The target was a Corynebacterium transcriptional regulator of the Rrf2 family. Its site combined helices, a short stretch of strand and neighbouring loops, with aromatic and aliphatic side chains lying beside several acidic ones. The binder was a nanobody (VHH) of 117 residues. All structures and binding effects described here were computed, and only experiments could confirm them.

Target sequence: MNLTKFSDLGLRALMHMVGSGNARTTAREVAEAINAPRTHVSKVISRLTEFGIIDATRGRGGGITLVDGAEDYSVGAIVRFLEGPSPVIDCEHPHPCPFNVNCRLQHELAQAQEAFFASLDAVAIKDITPVRPQVPHQA

Starting nanobody: QWQLVESGGGLVQAGGSLRLSCTASGFTGIFIRMGWYRQTAGNEREWVAFIIHEGFKVYADSVKGRFTISRDNAKNTVYLQMNSLKPEDTAVYYCAAKAKGADTFSWGQGTPVTVSS

Computed backbone of the complex, before any changes:
Amino acid sequence: MNLTKFSDLGLRALMHMVGSGNARTTAREVAEAINAPRTHVSKVISRLTEFGIIDATRGRGGGITLVDGAEDYSVGAIVRFLEGPSPVIDCEHPHPCPFNVNCRLQHELAQAQEAFFASLDAVAIKDITPVRPQVPHQA
Amino acid sequence: QWQLVESGGGLVQAGGSLRLSCTASGFTGIFIRMGWYRQTAGNEREWVAFIIHEGFKVYADSVKGRFTISRDNAKNTVYLQMNSLKPEDTAVYYCAAKAKGADTFSWGQGTPVTVSS
Repeated sequence: MNLTKFSDLGLRALMHMVGSGNARTTAREVAEAINAPRTHVSKVISRLTEFGIIDATRGRGGGITLVDGAEDYSVGAIVRFLEGPSPVIDCEHPHPCPFNVNCRLQHELAQAQEAFFASLDAVAIKDITPVRPQVPHQA
Repeated sequence: QWQLVESGGGLVQAGGSLRLSCTASGFTGIFIRMGWYRQTAGNEREWVAFIIHEGFKVYADSVKGRFTISRDNAKNTVYLQMNSLKPEDTAVYYCAAKAKGADTFSWGQGTPVTVSS
């Protein structure tokens, strides 16, 4: 099971913004910092604004910041939102599966998918954001 | 125009409990975030707890395990149950909400909480 590139970019954008001290920034600056296309990063930032972890201010002098408490937001919650309600397998496309009614495979895969997200629910953004250690030295 | 109305503040001894409530009177839209800030004299407001649109809850480290935020959608009300209160929890508690489409928070007037030792 793989996260979409969209969710990967969302987490990388948030890790960057948390790790940089939440200075007001832009989608362009975030895209440069995480080495990703501006158009993709702009889309994921818009979704994260809808989720409620990013505040956007329009106009001159505007930009984006993380909301208060963003570093404590659940990674699981964010990933569930960015991935949407898509199941692991599609029992209806391209053609209906002949085992569709009471399908044990669909049931077991849905439980495995939920276990994947549930393992992330207790992980905060700050837990996955690199911390630059204080360098112990004598100078 | 709608407004946030807090209640439930007061004086309590350390180790005690209080329940704050905040009602969005006259609101008909959707909140992206709704929750609580607090402010001590001479300091900036600090966030305490939020409940976001999907129902996920976030707590500041200083209150985690002691405070519980909850929401009653039928009453447009958010609650903060404050248990195991400490003197450092003494502050004015402000309800804050961000409506979908708004640029800024809407704020309540604040409700004082005093925790005596």

Residues were numbered sequentially along each chain, without an antibody numbering scheme. At the start, the binder's CDR2 loop laid I52 against target F51 and Y73, F56 against target A77, and V58 against target D72 and Y73. R33 in CDR1 rested on target V67, and K98 in CDR3 formed a salt bridge with target D55. From the framework, Y37 hydrogen-bonded to target D68, and W47 lay over target D68 and G69. Every swap was made in the nanobody, and each mutant was compared with its parent sequence, the best design up to that point.

When R to Y at position 33 and K to N at position 98 were introduced together, the predicted complex was weaker. The mutant could not be placed reliably on the target, so its contacts were unknown. Asparagine has no charge with which to replace the lysine's salt bridge to target D55, and tyrosine removed another positive charge beside target V67. Either swap could have been responsible.

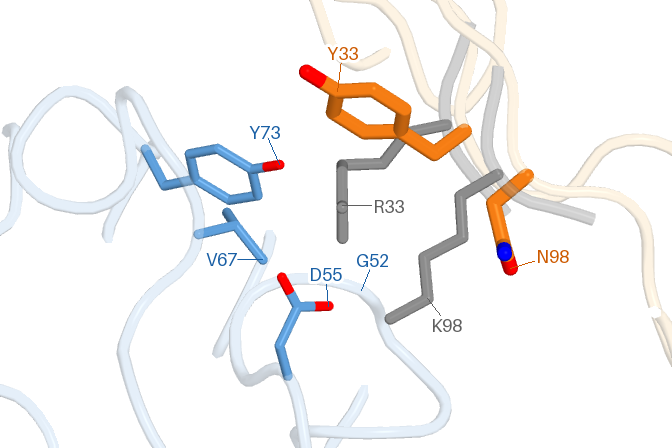
R to Y at position 33 and K to N at position 98 are overlaid on the parent's pose, with old side chains in gray, new ones in orange and target G52, D55, V67 and Y73 in blue. Each close-up shows one of several predicted models, with close polar atoms joined by dashes; the text goes by what most predictions agree on, which may be fewer bonds.

The form with only R to H at position 33 performed worse than the parent sequence in the predictions. No dependable pose emerged. Histidine is shorter than arginine and mostly uncharged, so it may have lacked both the reach to target V67 and the attraction to the acidic surface nearby.

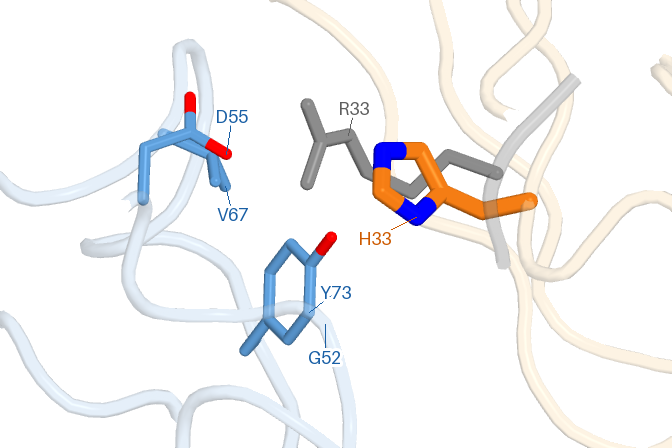
R to H at position 33 is overlaid on the parent's pose near target G52, D55, V67 and Y73.

A mutant with H to I at position 53 and F to I at position 56 was expected to bind about as tightly as the parent sequence. In CDR2, H53 had made no lasting contact, whereas I53 leaned on target F51. Binder I56 touched target A77, as the phenylalanine had. The swaps may each have mattered little or may have cancelled out, and neither was kept.

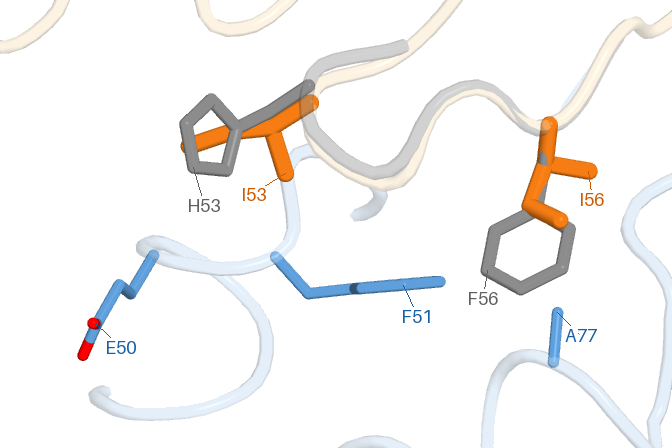
H to I at position 53 and F to I at position 56 appear with target E50, F51 and A77.

With I to D at position 52, the modelled interaction lost strength against the parent sequence. The isoleucine had sat against the rings of target F51 and Y73, while the mutant's placement was uncertain. Taking a carboxylate out of water is costly without a compensating partner, and these aromatic neighbours probably offered too little in return.

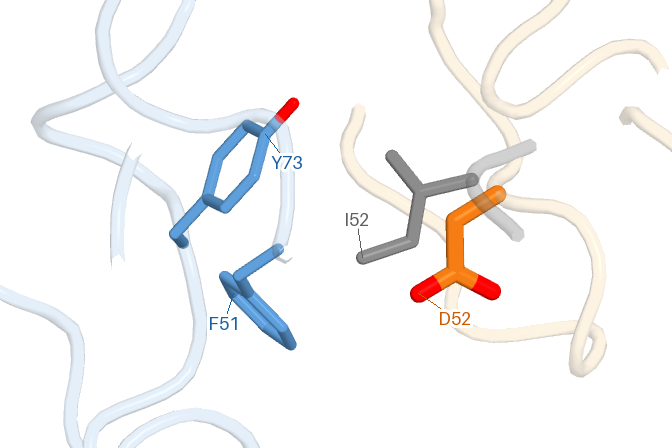
I to D at position 52 is overlaid on the parent's pose beside target F51 and Y73.

The V to K swap at position 58 was predicted to hurt binding. Valine had fitted against target D72 and Y73. Although lysine might seem a natural partner for that aspartate, the mutant had no trustworthy pose, suggesting that a compact fit mattered more here than an opposite charge.

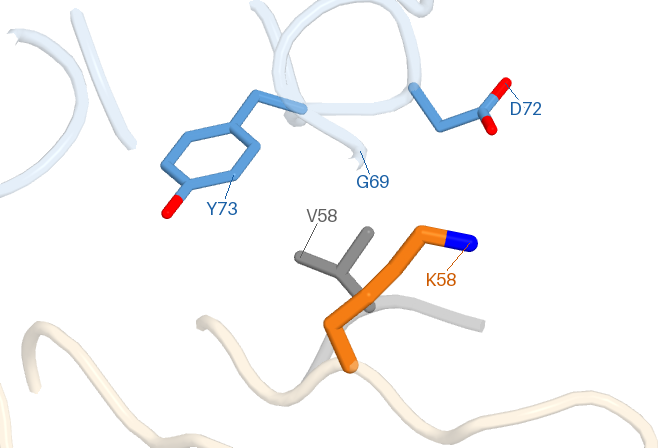
V to K at position 58 is shown with target G69, D72 and Y73.

The sequence containing I to N at position 52 was computed to bind far more tightly. Asparagine gave up the isoleucine's contact with target Y73, but stayed against target F51 and hydrogen-bonded to its backbone. Nearby, binder F50 gained a contact with target D68. The earlier aspartate had nearly the same shape, so the advantage probably lay in the neutral amide, which can satisfy a backbone group without burying a charge. This mutant became the parent sequence.

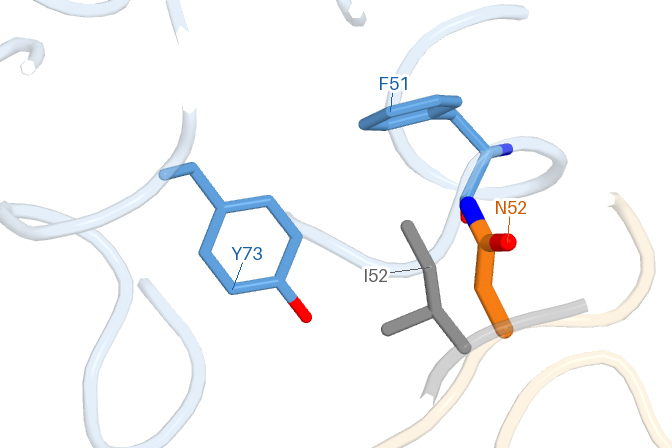
I to N at position 52 is shown with target F51 and Y73.

When K to E at position 100 was introduced, the modelled complex was much weaker. This CDR3 lysine had only grazed target E50, and glutamate made no lasting contact. So faint a contact hardly explained the size of the loss. Charges act at a distance, however, and turning a positive one negative near an acidic site may have replaced attraction with repulsion.

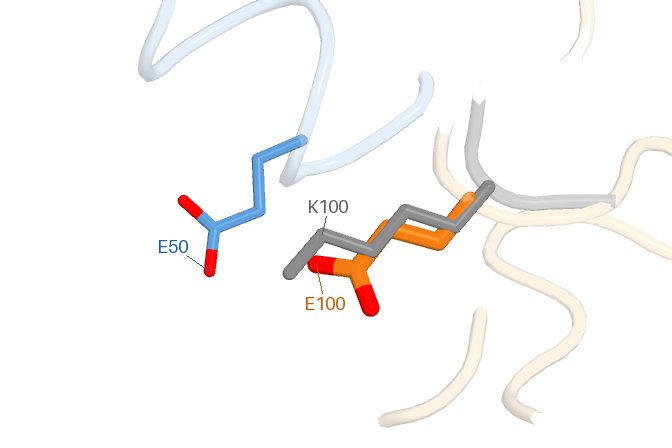
K to E at position 100 is shown near target E50.

Against the target, the form with V to Y at position 58 was predicted to perform far worse than the parent sequence. It yielded no reliable pose. The large ring may not have fitted where valine met target D72 and Y73, a reading consistent with the poor showing of the long lysine there.

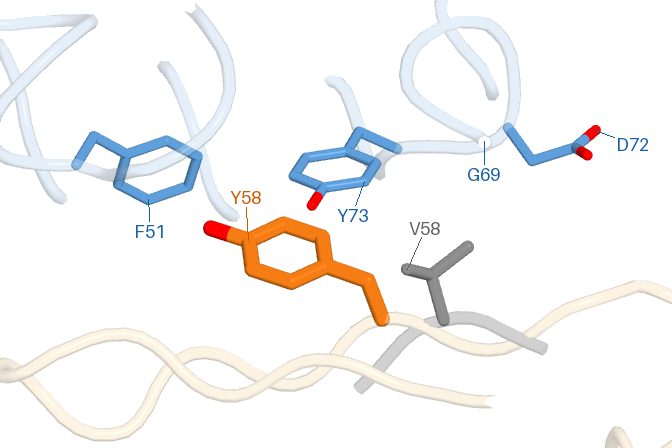
V to Y at position 58 appears among target F51, G69, D72 and Y73.

One would have expected the mutant with F to R at position 50 to bind much more weakly than the parent sequence. This CDR2 phenylalanine had rested on target D68, and the arginine mutant could not be positioned with confidence. A nearby acid again proved a poor guide, perhaps because the flat ring supplied a firm surface that a flexible, charged chain could not.

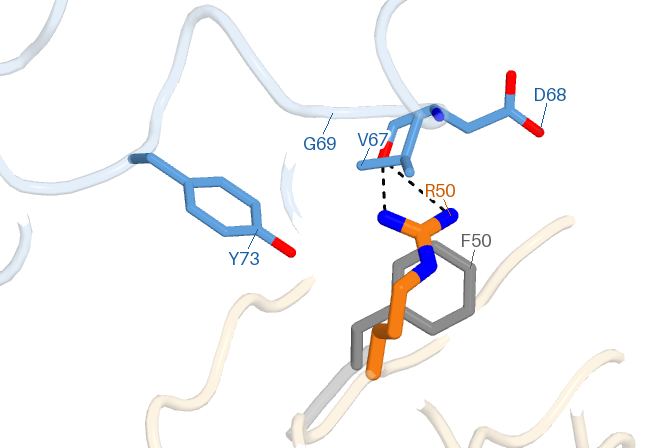
F to R at position 50 is shown with target V67, D68, G69 and Y73.

The computed interaction lost a great deal of strength with R to K at position 33. In the current parent sequence, the arginine hydrogen-bonded to the backbone of target G52 and formed a salt bridge with target D55, besides touching target V67. Lysine preserved the charge, yet gave no convincing pose. Charge alone thus seemed insufficient: arginine's broad guanidinium group reaches farther and can bridge separate partners more readily than lysine's amine.

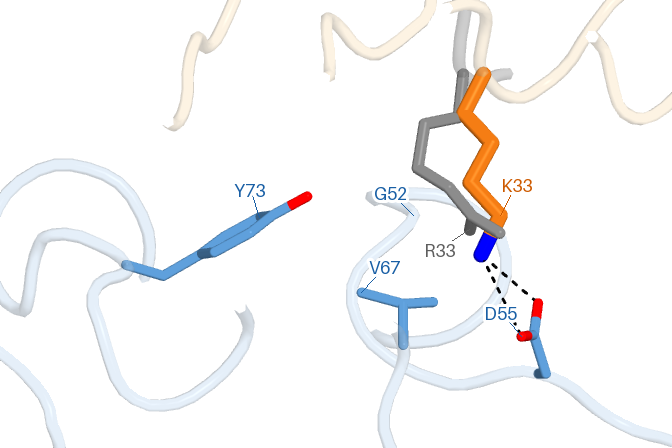
R to K at position 33 is shown with target G52, D55, V67 and Y73.

Combining R to Q at position 33 with K to L at position 100 hurt predicted binding badly. Glutamine kept the hydrogen bond to the backbone of target G52 and added one to target Y73, but lost the salt bridge to target D55 and the contact with target V67. Leucine lost the lysine's light touch on target E50. Elsewhere, binder F56 reached target F51, and binder K64 was no longer close to the like charge of target K126. Both swaps removed positive charge near acidic residues, and either could have outweighed those apparent gains.

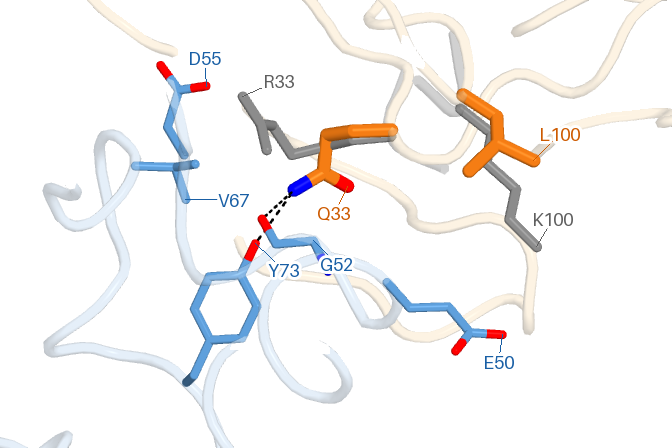
R to Q at position 33 and K to L at position 100 appear with target E50, G52, D55, V67 and Y73.

The sequence containing H to I at position 53 and E to A at position 54 was predicted to bind more loosely. Isoleucine merely brushed target E50 and F51, where histidine had held no stable contact. The glutamate had lain against target F81, and alanine no longer did. That loss was a plausible cause, although the alanine was never tested alone.

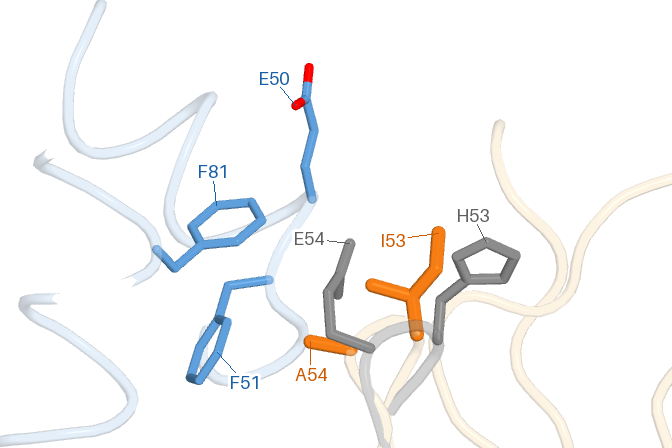
H to I at position 53 and E to A at position 54 appear with target E50, F51 and F81.

When F to T at position 105 was introduced, the predicted complex was tighter. Neither side chain at this CDR3 position touched the target consistently, so direct contacts did not explain the gain. Other binder residues did make new ones: Y37 packed against target D68, F50 against target V67, and F56 against target F51. Binder K64 also ceased to lie near target K126. Removing the bulky ring may have let the nanobody settle more closely, and this mutant became the parent sequence.

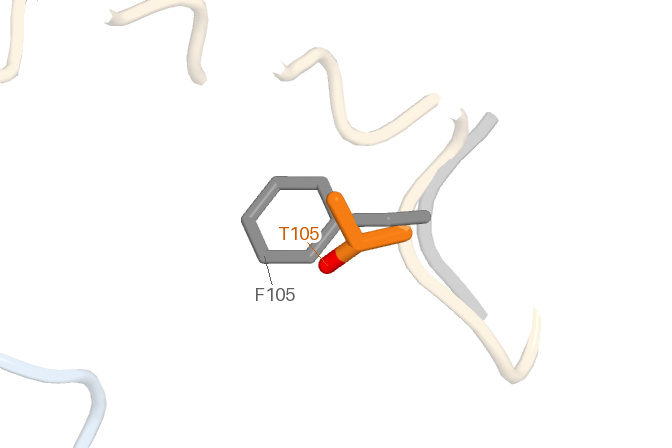
F to T at position 105 is shown, with no target residue close enough to be drawn.

The form with F to V at position 56 and K to R at position 98 performed better than the parent sequence in the modelling. Valine retained the contacts with target F51 and A77. Arginine kept the salt bridge to target D55, lay against that residue and hydrogen-bonded to the backbone of target A56. Farther along CDR3, D103 gained a hydrogen bond from its own backbone to target T57 and another to the backbone of target R58, while binder N52 stopped packing against target F51 but kept its hydrogen bond. Arginine may have helped fasten CDR3 along the target's strand, but neither swap could be credited separately. Both passed into the parent sequence.

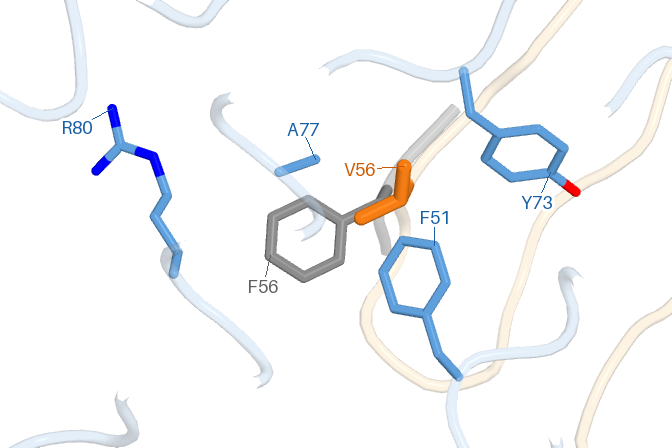
F to V at position 56 is shown with target F51, Y73, A77 and R80.

The mutant with R to L at position 33 was expected to bind more weakly than the parent sequence. The nanobody adopted a different pose, with leucine against target Y73 and A77 in place of the arginine's links to target G52, D55 and V67. A leucine side chain cannot form hydrogen bonds or salt bridges, and the move suggested that these had helped orient the whole binder.

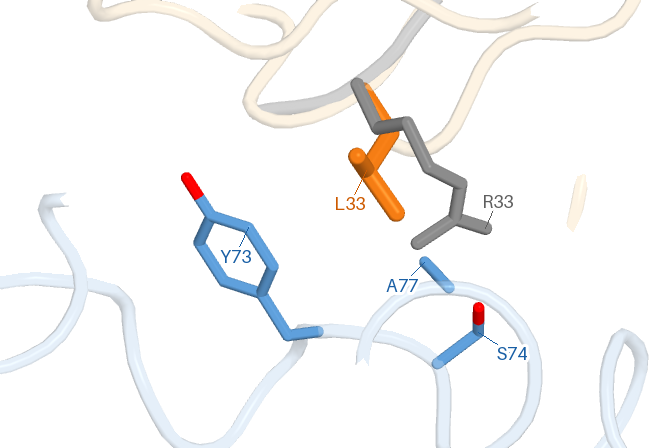
R to L at position 33 appears with target Y73, S74 and A77, with the parent overlaid on the new pose.

With N to I at position 52 and T to R at position 104, the modelled interaction lost much of its strength. Isoleucine again lay against target F51 and Y73, without the backbone hydrogen bond. Position 104 in CDR3 made no lasting contact in either form. Binder F50 also lost touch with target V67, binder V56 with target F51, and binder D103 lost its bond to target T57. The earlier single swap at position 52 pointed to the missing asparagine as the likely cause, though the arginine may have contributed.

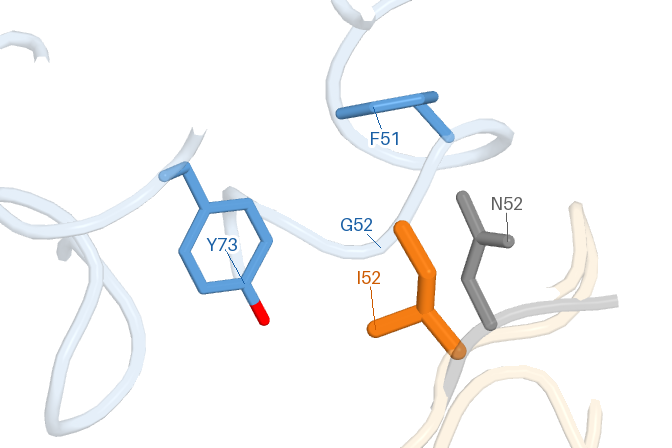
N to I at position 52 is shown with target F51, G52 and Y73.

Pairing N to M at position 52 with V to D at position 58 severely hurt computed binding. The pose shifted, and methionine lay against target F51 and F81 without the asparagine's hydrogen bond. Aspartate left the valine's place by target D72 and Y73, hydrogen-bonding to target S74 and touching target A77. Binder I32 reached target E50, and binder R33 made new contacts with target G52 and Y73 but lost target D55 and V67. Binder Y37 lost its hydrogen bond to target D68. The new contacts apparently could not repay those losses, whichever swap drove the shift.

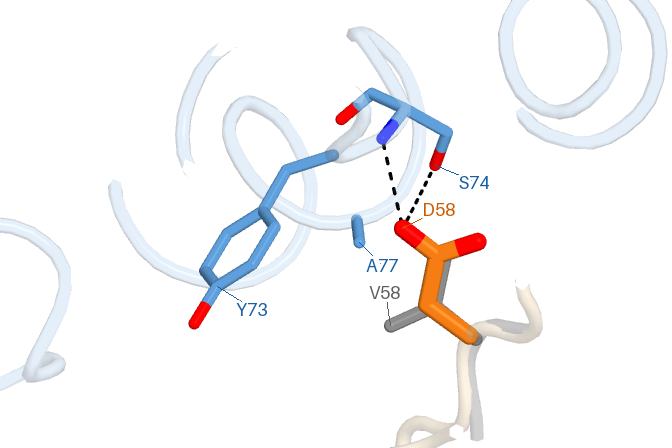
V to D at position 58 appears with target Y73, S74 and A77, with the parent overlaid on the new pose.

The sequence containing V to I at position 56 was predicted to bind far more loosely. Isoleucine stayed on target F51 but exchanged target A77 for F81. Binder R33 now touched target G52 without hydrogen-bonding to it, binder Y37 moved its hydrogen bond to the backbone of target D68, and binder W47 traded target D68 for D72. One extra carbon may have nudged the interface out of register. Isoleucine had been tolerated here earlier, but as a replacement for phenylalanine, alongside another swap and in a different parent sequence, so the effect probably depended on context.

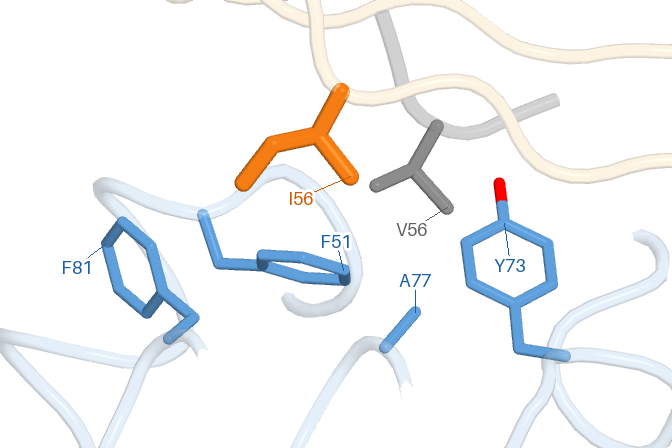
V to I at position 56 is shown with target F51, Y73, A77 and F81.

The best design overall carried I to N at position 52, F to V at position 56, K to R at position 98 and F to T at position 105. It was predicted to bind far better than the starting nanobody, and its interface was modelled with confidence.

Final nanobody: QWQLVESGGGLVQAGGSLRLSCTASGFTGIFIRMGWYRQTAGNEREWVAFINHEGVKVYADSVKGRFTISRDNAKNTVYLQMNSLKPEDTAVYYCAARAKGADTTSWGQGTPVTVSS

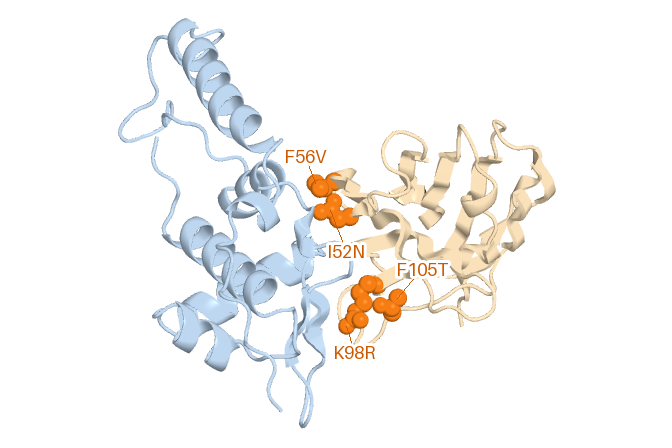
The whole final complex is shown with the target in pale blue, the binder in pale orange and the side chains that differ from the start as orange spheres.

The predictions favored a binder that met this target's backbone and acidic groups with well-placed polar side chains. That meant arginine at position 33 for target G52, D55 and V67, and asparagine at position 52 for the backbone of target F51. Arginine at position 98, engaging target D55 and A56, and valine at position 56, against target F51 and A77, were favored as a pair. In the best model, the binder's aromatic Y37, W47 and F50 covered the target loop around D68, its compact V58 met target D72 and Y73, its E54 lay on target F81, and its G101 and D103 held target R58. At the margins, lysine was preferred at position 100 and threonine over phenylalanine at position 105. The predictions argued against replacing binder R33, even with lysine, and against acidic residues at positions 52 and 100, arginine at position 50, long or bulky side chains at position 58, and isoleucine in place of valine at position 56.